An arginine on one helix of the target, a protein S100 from Percomorphaceae, was the most distinctive residue of the site, forming hydrogen bonds with the backbone of a 94-residue helical minibinder. All structures and binding effects described here were inferred by computation, and none was observed experimentally.

Target sequence: MSDTQQAMALLIGSFSKYAGKEGDKHTLSKTELKELLQNELGDLLGKANDKEAVDRIFKGLDTNQDNSVDFNEFTNMVSCLTVMCHEYFIKK

Starting binder sequence: SSAARLVRRLLDNAREVLGSAQSRMYLPAVKLIILIYGGSPEAREIFEVVKEFLRENGLGVDEEFIRRLEEAILKGDAYEINRAHRELMRKLSQ

Here is the predicted structure of the unmutated complex.
């Protein structure tokens, strides 16, 4: 399995690890997103323990306003974070 | 602040590819930074960087749009931030 394919499998697994603890196993609640951010991304964001920032992130990801974050919305966030990290590691 | 510098770097990259599908790579990342830091002490400097970008590149936005965006960023209003982002992305796809 290529590194890219393994990264995709890890992202799917990471989402699935947190989704569904509080109901629908295909979406993240705000609580589940907070857990994911704290455990998986806390050292990248620096804000994962900031309740107001987590609320704004959740609302920003929940573009259809159904009070949950599906896998597509999660992958959009990961894409944004990847672009941010890429910019940080590549000097301009 | 480091957040404002990151926004500036992302917008500089977006400026180079305005009007192409590649611009879709940078503006959502800027939106995420705005969601993270909205309503915080860093928000003012972030807004000033975004305002400069919008005025220099003309994206079909007027001063009312910029005023609403300022309020949204300084208050951390996620729904207004999303609305502004959707409007800008729509204009870029034209």
């Amino acid at each position: 399995m290529s590194d890219t394919q393994q990264a995709m499998a890890l992202l799917i697994g990471s989402f699935s690890k947190y989704a569904g603890k509080e109901g629908d196993k295909h979406t993240l609640s705000k609580t589940e997103l907070k857990e994911l951010l704290q455990n998986e991304l806390g050292d990248l964001l620096g804000k994962a323990n900031d309740k107001e920032a987590v609320d704004r992130i959740f609302k920003g990801l929940d573009t259809n306003q159904d009070n949950s974050v599906d896998f597509n919305e999660f992958t959009n966030m990961v894409s944004c974070l990847t672009v941010m990290c890429h910019e940080y590691f590549i000097k301009k | 602040s480091s957040a404002a510098r990151l926004v500036r770097r992302l917008l500089d990259n977006a400026r180079e590819v305005l009007g192409s599908a590649q611009s879709r790579m940078y503006l959502p990342a800027v939106k995420l930074i705005i969601l993270i830091y909205g309503g915080s002490p860093e928000a003012r400097e972030i807004f000033e960087v975004v305002k400069e970008f919008l005025r220099e590149n003309g994206l079909g936005v007027d001063e009312e749009f910029i005023r609403r965006l300022e309020e949204a960023i300084l208050k951390g209003d996620a729904y207004e931030i999303n609305r502004a982002h959707r409007e800008l992305m729509r204009k870029l796809s034209q």

The arginine was Arg56, and its partners were the binder's Leu35, Ile36 and Gly38. The binder's helix 2 ran from the target's Val83 and Cys80 toward Lys47, helix 1 lay against Met84, Glu87 and Tyr88, and helix 5 met Arg56, Lys59 and Gly60. Each variant was made from, and compared with, the best design so far, called the reference.

## Positions 35 and 82

Engineered into the starting design, the Leu35→Thr and Asn82→His mutations greatly loosened predicted binding. The binder's Leu35, in helix 2, had rested on the target's Gly60, while Asn82, in helix 5, had hydrogen-bonded to the target backbone at Lys59 and Gly60. Glycine has no side chain, so a partner can approach its backbone closely. Threonine may have been too short to cover this surface, or histidine too bulky to replace the amide. No reliable complex emerged to distinguish these possibilities.

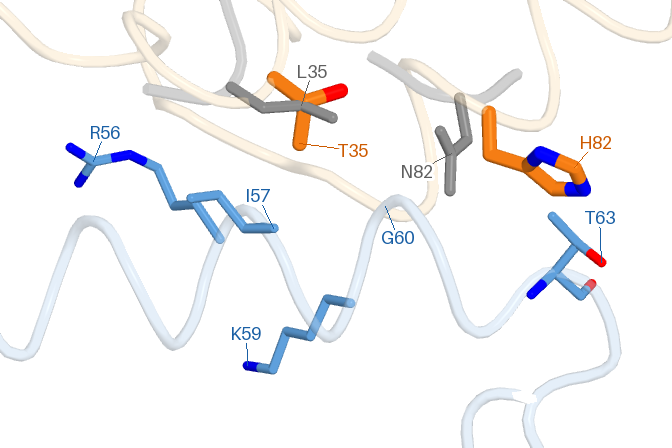
Leu35→Thr and Asn82→His are shown near the target's Arg56, Lys59 and Gly60, with old side chains gray, new ones orange and target residues blue. In every panel, a dashed line is a polar contact in that particular model; the description keeps to bonds found in a majority of the models.

## Positions 6 and 35

Where Leu6→Val and Leu35→His were made, the binder's computed affinity fell steeply. Leu6, in helix 1, had lain against the target's Met84 and Tyr88, and the shorter valine might not have reached them. Histidine put a polar ring where leucine had covered the target's Gly60. The model could not place this variant with confidence, so both explanations remained tentative.

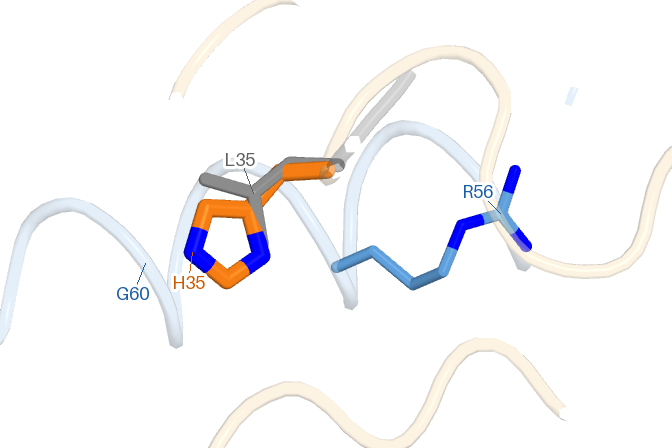
Leu35→His is shown beside the target's Arg56 and Gly60.

## Positions 33 and 35

Taken together, Ile33→Phe and Leu35→Asn seemed to hurt predicted binding severely. The binder's Ile33, in helix 2, had made a nonpolar contact with the target's Met84, where a phenyl ring would need more room. Asparagine branches like leucine but ends in a polar amide that is costly to bury. With the binding geometry uncertain, either mutation could have been responsible.

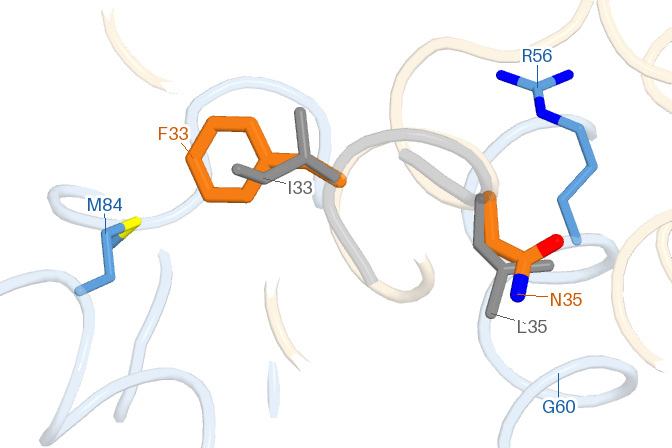
Leu35→Asn and Ile33→Phe are shown with the target's Arg56, Gly60 and Met84.

## Positions 36 and 79

The variant carrying Ile36→Glu and Tyr79→Asn showed greatly reduced binding in the model. The binder's Ile36, in helix 2, had packed against the target's Lys47 and Ile57. Glutamate kept the backbone bond to Arg56, touched Leu45 and Lys47, and hydrogen-bonded to the backbone of Gly46 and Lys47, but it left Ile57. In helix 5, asparagine lost the contacts Tyr79 had made with the target's Lys59 and Gln65.

Elsewhere, the binder's Leu32 and Leu35 picked up Ile57, while Ala29 parted from Val83. The new hydrogen bonds apparently did not repay the altered packing.

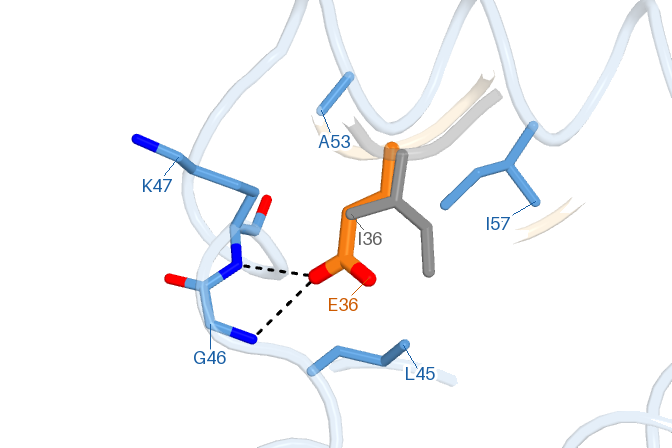
Ile36→Glu is shown among the target's Leu45, Gly46, Lys47 and Ile57.

## Positions 12 and 48

Under Asp12→Ser and Glu48→Arg, predicted affinity held about steady. These binder positions, in helices 1 and 3, made no lasting contact with the target before or after mutation. Removing one negative charge and reversing another probably mattered little because both lay outside the interface. The starting design remained the reference.

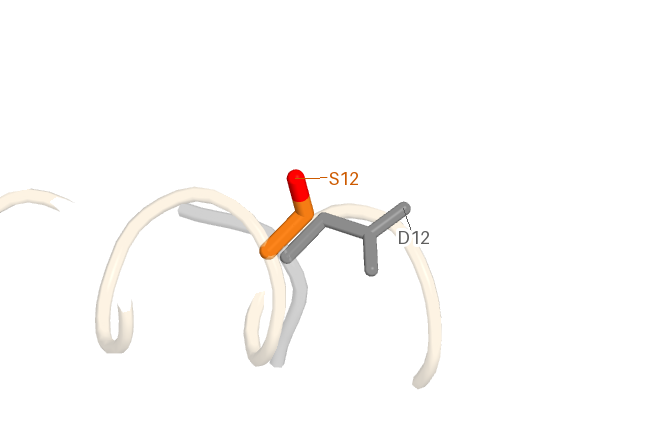
Asp12→Ser is shown with no target residue close enough to be drawn.

## Positions 25 and 84

Introduced into the reference, Met25→Gln and Ala84→Ile tightened predicted binding. The binder's Met25, in helix 2, had packed against the target's Val83, which glutamine only grazed. Binder position 84, in helix 5, had no persistent target contact with either side chain. The contacts therefore did not explain the gain. Glutamine may have suited a partly exposed position, or isoleucine may have helped the binder's own packing. Both mutations were carried forward in the new reference.

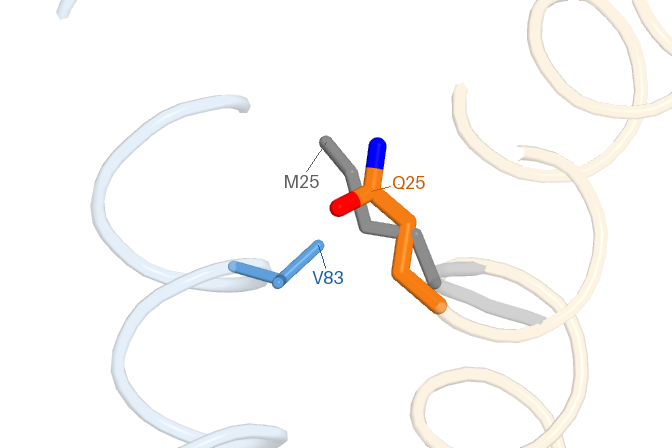
Met25→Gln is shown next to the target's Val83.

## Positions 35 and 78

With Leu35→Ile and Ala78→Ile in place, computed affinity dropped sharply, and no trustworthy binding arrangement was found. Isoleucine is as nonpolar as leucine, but it branches closer to the backbone and might have fitted differently over the target's Gly60. The binder's Ala78, in helix 5, had sat against the target's Arg56 and Lys59, where a larger residue could have held the helices apart.

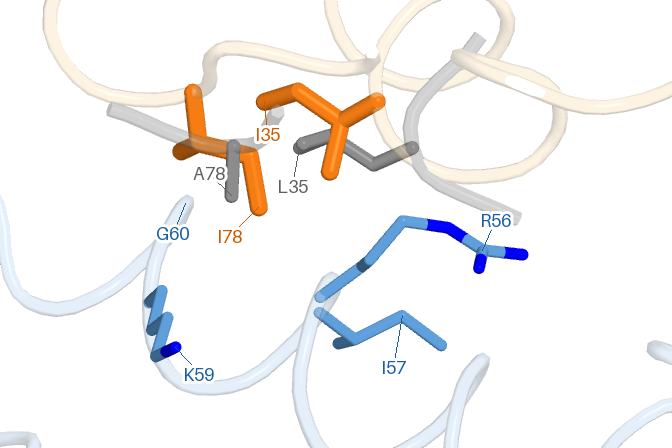
Leu35→Ile and Ala78→Ile are shown by the target's Arg56, Ile57, Lys59 and Gly60.

## Positions 31 and 35

The pairing of Lys31→Arg with Leu35→Asp appeared very harmful to predicted binding. The binder's Lys31, in helix 2, had only brushed the target's Gly60, and arginine preserved its charge. Aspartate was the more drastic change. It might have seemed a natural partner for the target's Arg56, but Leu35 had bonded to that residue through its backbone, using its side chain to cover Gly60. Burying a carboxylate there was a plausible penalty, though the complex was too uncertain to confirm it.

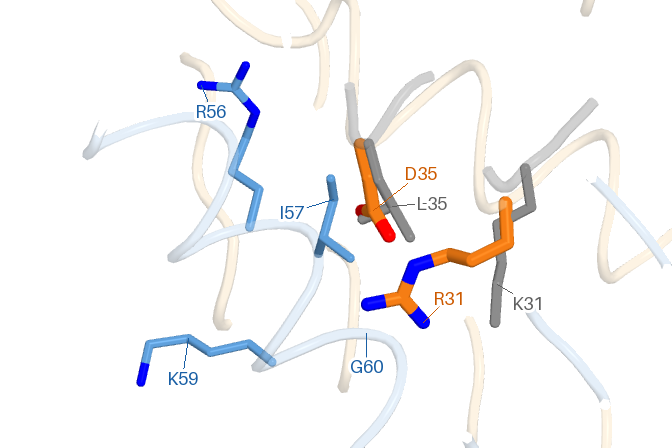
Leu35→Asp and Lys31→Arg are shown near the target's Arg56, Ile57 and Gly60.

## Positions 6 and 35 again

The variant with Leu6→Ile and Leu35→Phe showed much weaker modelled binding. Phenylalanine kept the backbone bond to the target's Arg56 and lay against Arg56, Ile57 and Gly60. At binder position 6, isoleucine touched the target's Tyr88 instead of Met84. The contact with Met84 may have been valuable, or the ring may have crowded its site. Broader contact at position 35 did not ensure a better prediction.

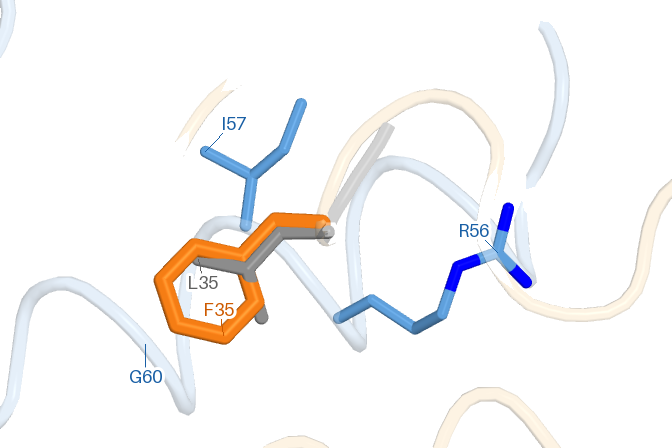
Leu35→Phe is shown against the target's Arg56, Ile57 and Gly60.

## Positions 5 and 28

Under Arg5→Glu and Pro28→Ser, predicted affinity went up. Binder position 5, in helix 1, stayed clear of the target, and position 28, in helix 2, just skimmed the target's Cys80 as either residue. The new contact appeared nearby, where the previously introduced Gln25 formed a hydrogen bond to the target's Ser79.

Proline lacks the backbone hydrogen that a helix normally uses for bonding, so replacing it may have let helix 2 settle into a better position. A contribution from the charge reversal could not be excluded. Both mutations joined the reference.

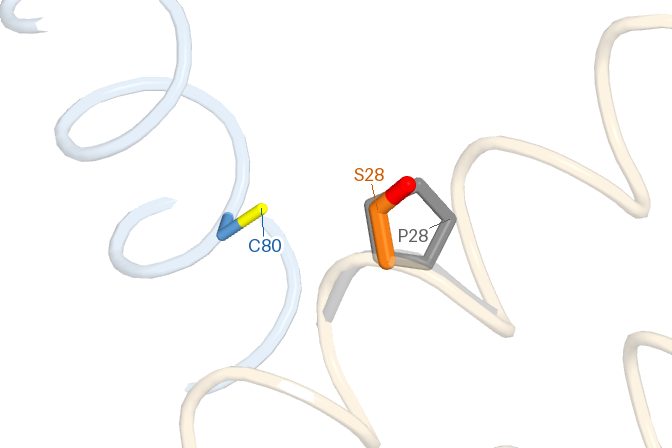
Pro28→Ser is shown beside the target's Cys80.

## Positions 32 and 40

Built into this reference, Leu32→Gly and Ser40→Ala drastically loosened predicted binding, leaving no dependable model of the complex. The binder's Leu32, in helix 2, had nestled against the target's Cys80 and Leu81. Glycine removed that hydrophobic side chain and also tends to destabilize helices. It was the likelier cause, since Ser40, in a binder loop, had made only glancing contact with the target's Lys47.

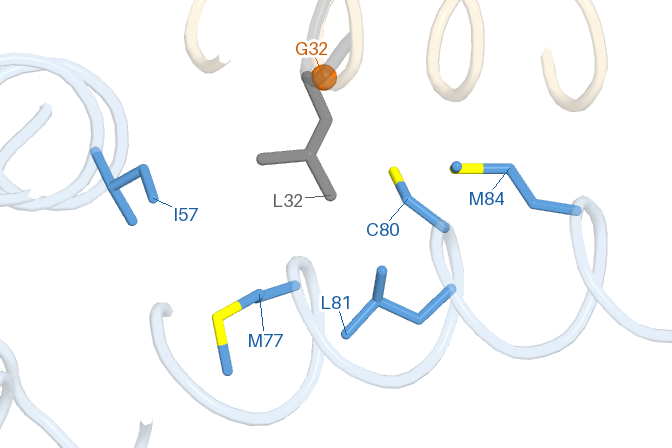
Leu32→Gly is shown among the target's Ile57, Met77, Cys80, Leu81 and Met84.

## Positions 42 and 78

Where Glu42→Leu and Ala78→Gln were made, expected affinity declined steeply. In the binder's helix 3, leucine lost the faint contact of Glu42 with the target's Lys47, along with a complementary charge. Gln78 still touched the target's Lys59 but no longer Arg56. The binder's Asn82 also lost its bond to the Lys59 backbone, and Leu6 lost a contact with Glu87. As with isoleucine earlier, a larger residue at position 78 may have hindered the close approach of helix 5.

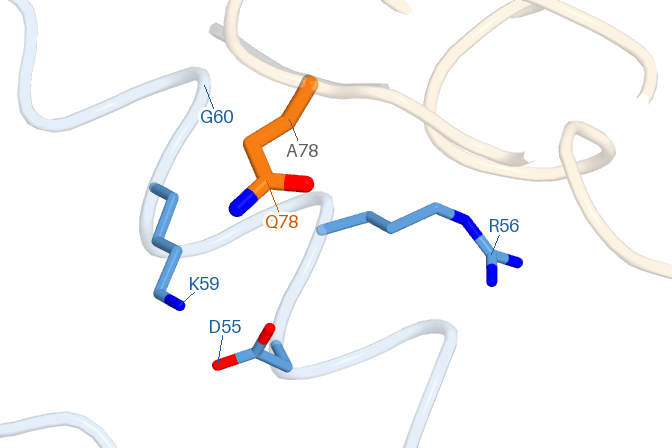
Ala78→Gln is shown near the target's Asp55, Arg56, Lys59 and Gly60.

## Positions 29 and 82

In combination, Ala29→Glu and Asn82→Gly seemed to damage computed binding badly. The binder's Ala29, in helix 2, had fitted against the target's Cys80, in a largely nonpolar patch ill suited to a long, charged side chain. Glycine at position 82 removed the amide that had bonded to the target backbone at Lys59 and Gly60. Either change could have explained why the model found no convincing placement.

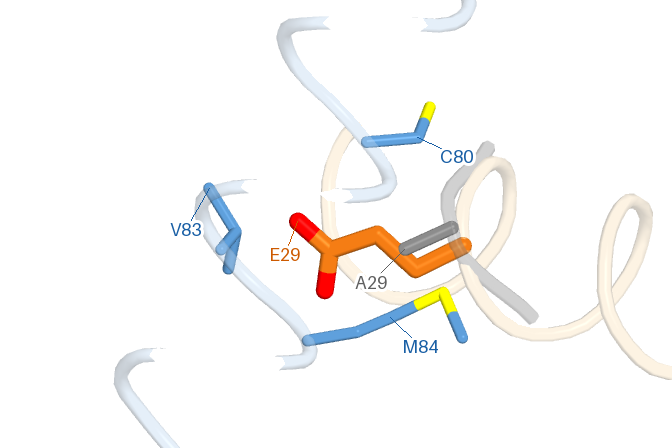
Ala29→Glu is shown with the target's Cys80, Val83 and Met84.

## Positions 10 and 31

The variant bearing Leu10→Ser and Lys31→Gly showed far poorer predicted binding and could not be positioned reliably. The binder's Leu10, in helix 1, had leaned on the target's Glu87, a contact serine was probably too small to keep. Lys31 had scarcely met the target, but glycine in its place could have weakened helix 2, which carried much of the interface.

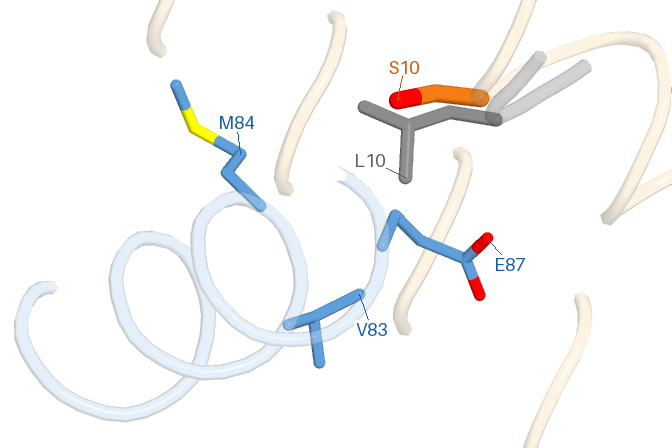
Leu10→Ser is shown near the target's Val83, Met84 and Glu87.

## Positions 9 and 36

Under Arg9→Tyr and Ile36→Tyr, modelled affinity went down sharply. In the binder's helix 1, Tyr9 kept the arginine's contacts with the target's Glu87 and Lys91 and added a hydrogen bond to Glu87, but gave up the positive charge. Tyr36 retained the isoleucine's contacts, reached the target's Leu45, and bonded to the backbone of Leu45 and Lys47.

Other binder residues shifted. Tyr26 gained a bond to Glu87 and Leu32 exchanged Cys80 for Met77, while Leu6 left Glu87 and Tyr37 left Lys47. As in the Glu36 variant, added hydrogen bonds came with rearranged packing, which may have outweighed them.

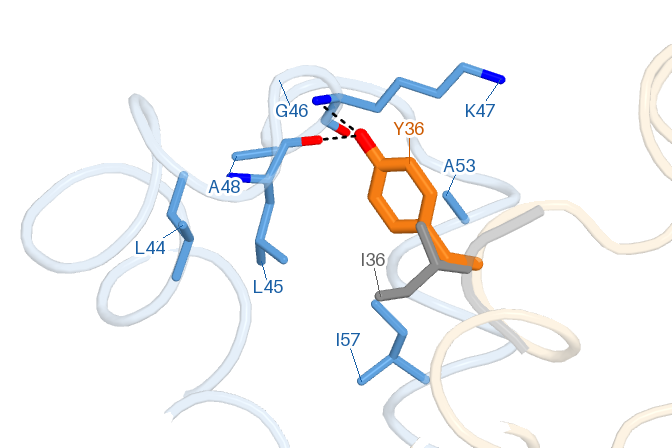
Ile36→Tyr is shown beside the target's Leu45, Gly46, Lys47 and Ile57.

## Positions 32 and 76

Placed in the reference, Leu32→Ile and Gly76→Val loosened predicted binding by a wide margin. The binder's Ile32 still touched the target's Cys80 but lost Leu81. Val76, in a binder loop, pressed against the target's Arg56, which glycine had hardly reached. Meanwhile, Arg56 lost its bond to the binder's Gly38 and its contact with Ala78. Valine may have displaced the arginine, although the poorer reach of Ile32 was an equally possible cause.

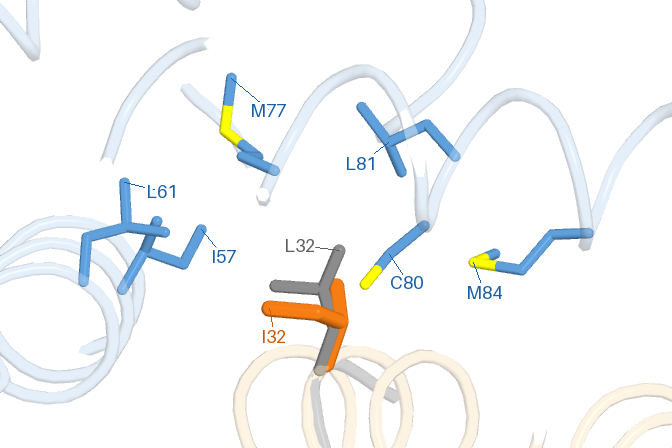
Leu32→Ile is shown among the target's Ile57, Met77, Cys80 and Leu81.

## Positions 26 and 35

When Tyr26→His and Leu35→Pro were made, computed affinity fell far below that of the reference. His26, in the binder's helix 2, kept the contact with the target's Val83 and added packing and a hydrogen bond with Glu87. Pro35 still touched the target's Arg56 but lost the backbone bond to it and the contact with Gly60.

The binder's Leu32 moved from Cys80 and Leu81 to Leu61, and Leu6 left Glu87, while Lys31 and Tyr79 gained bonds to the Gly60 backbone and Asp62, respectively. This reshuffling suggested that proline had distorted helix 2, though its effect was not isolated.

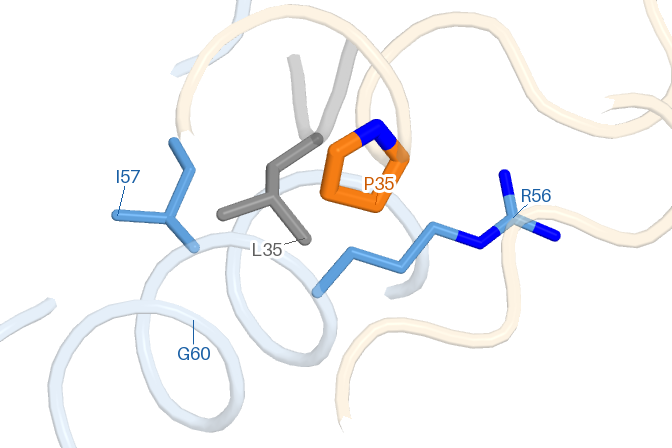
Leu35→Pro is shown with the target's Arg56, Ile57 and Gly60.

## The resulting design

The best design carried Arg5→Glu, Met25→Gln, Pro28→Ser and Ala84→Ile. It had a confidently modelled interface and was predicted to bind far better than the starting design.

Final binder sequence: SSAAELVRRLLDNAREVLGSAQSRQYLSAVKLIILIYGGSPEAREIFEVVKEFLRENGLGVDEEFIRRLEEAILKGDAYEINRIHRELMRKLSQ

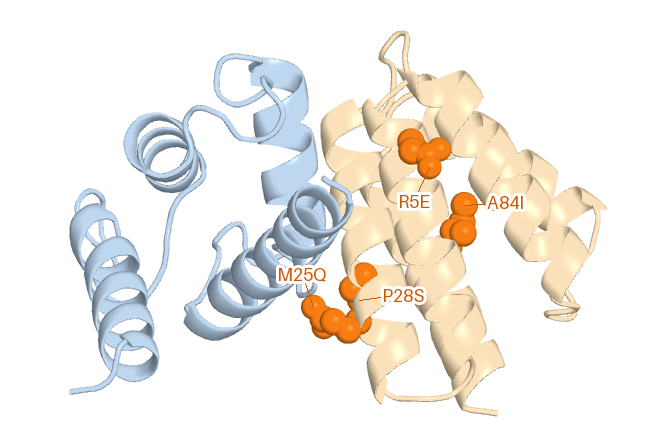
The whole final complex is shown with the target pale blue, the binder pale orange and the side chains that differ from the start as orange spheres.

Because every variant combined mutations, the preferences at single positions remained inferences. The predictions favored aliphatic side chains of the original shapes along the binder's helix 2: Leu32 on the target's Cys80 and Leu81, Ile33 on Met84, Leu35 on Arg56 and Gly60, and Ile36 on Lys47 and Ile57. Every variant that replaced Leu35 fared much worse, whether the substitute was polar, charged or hydrophobic.

Around this core, the models favored small residues at binder positions 29, 76 and 78, an undisturbed backbone beside the target's Arg56, and the Asn82 amide against the target's Lys59 and Gly60. The binder's Leu6, Arg9, Leu10 and Asn13 held the region around the target's Glu87, while Tyr26, Tyr37 and Tyr79 covered Val83, Lys47 and Lys59, respectively.

The computed gains came from mutations at the rim or away from the interface, and left Gln25 bonded to the target's Ser79. The predictions argued against placing glycine or proline in helix 2, burying charge, crowding Arg56, or trading established nonpolar packing for extra hydrogen bonds.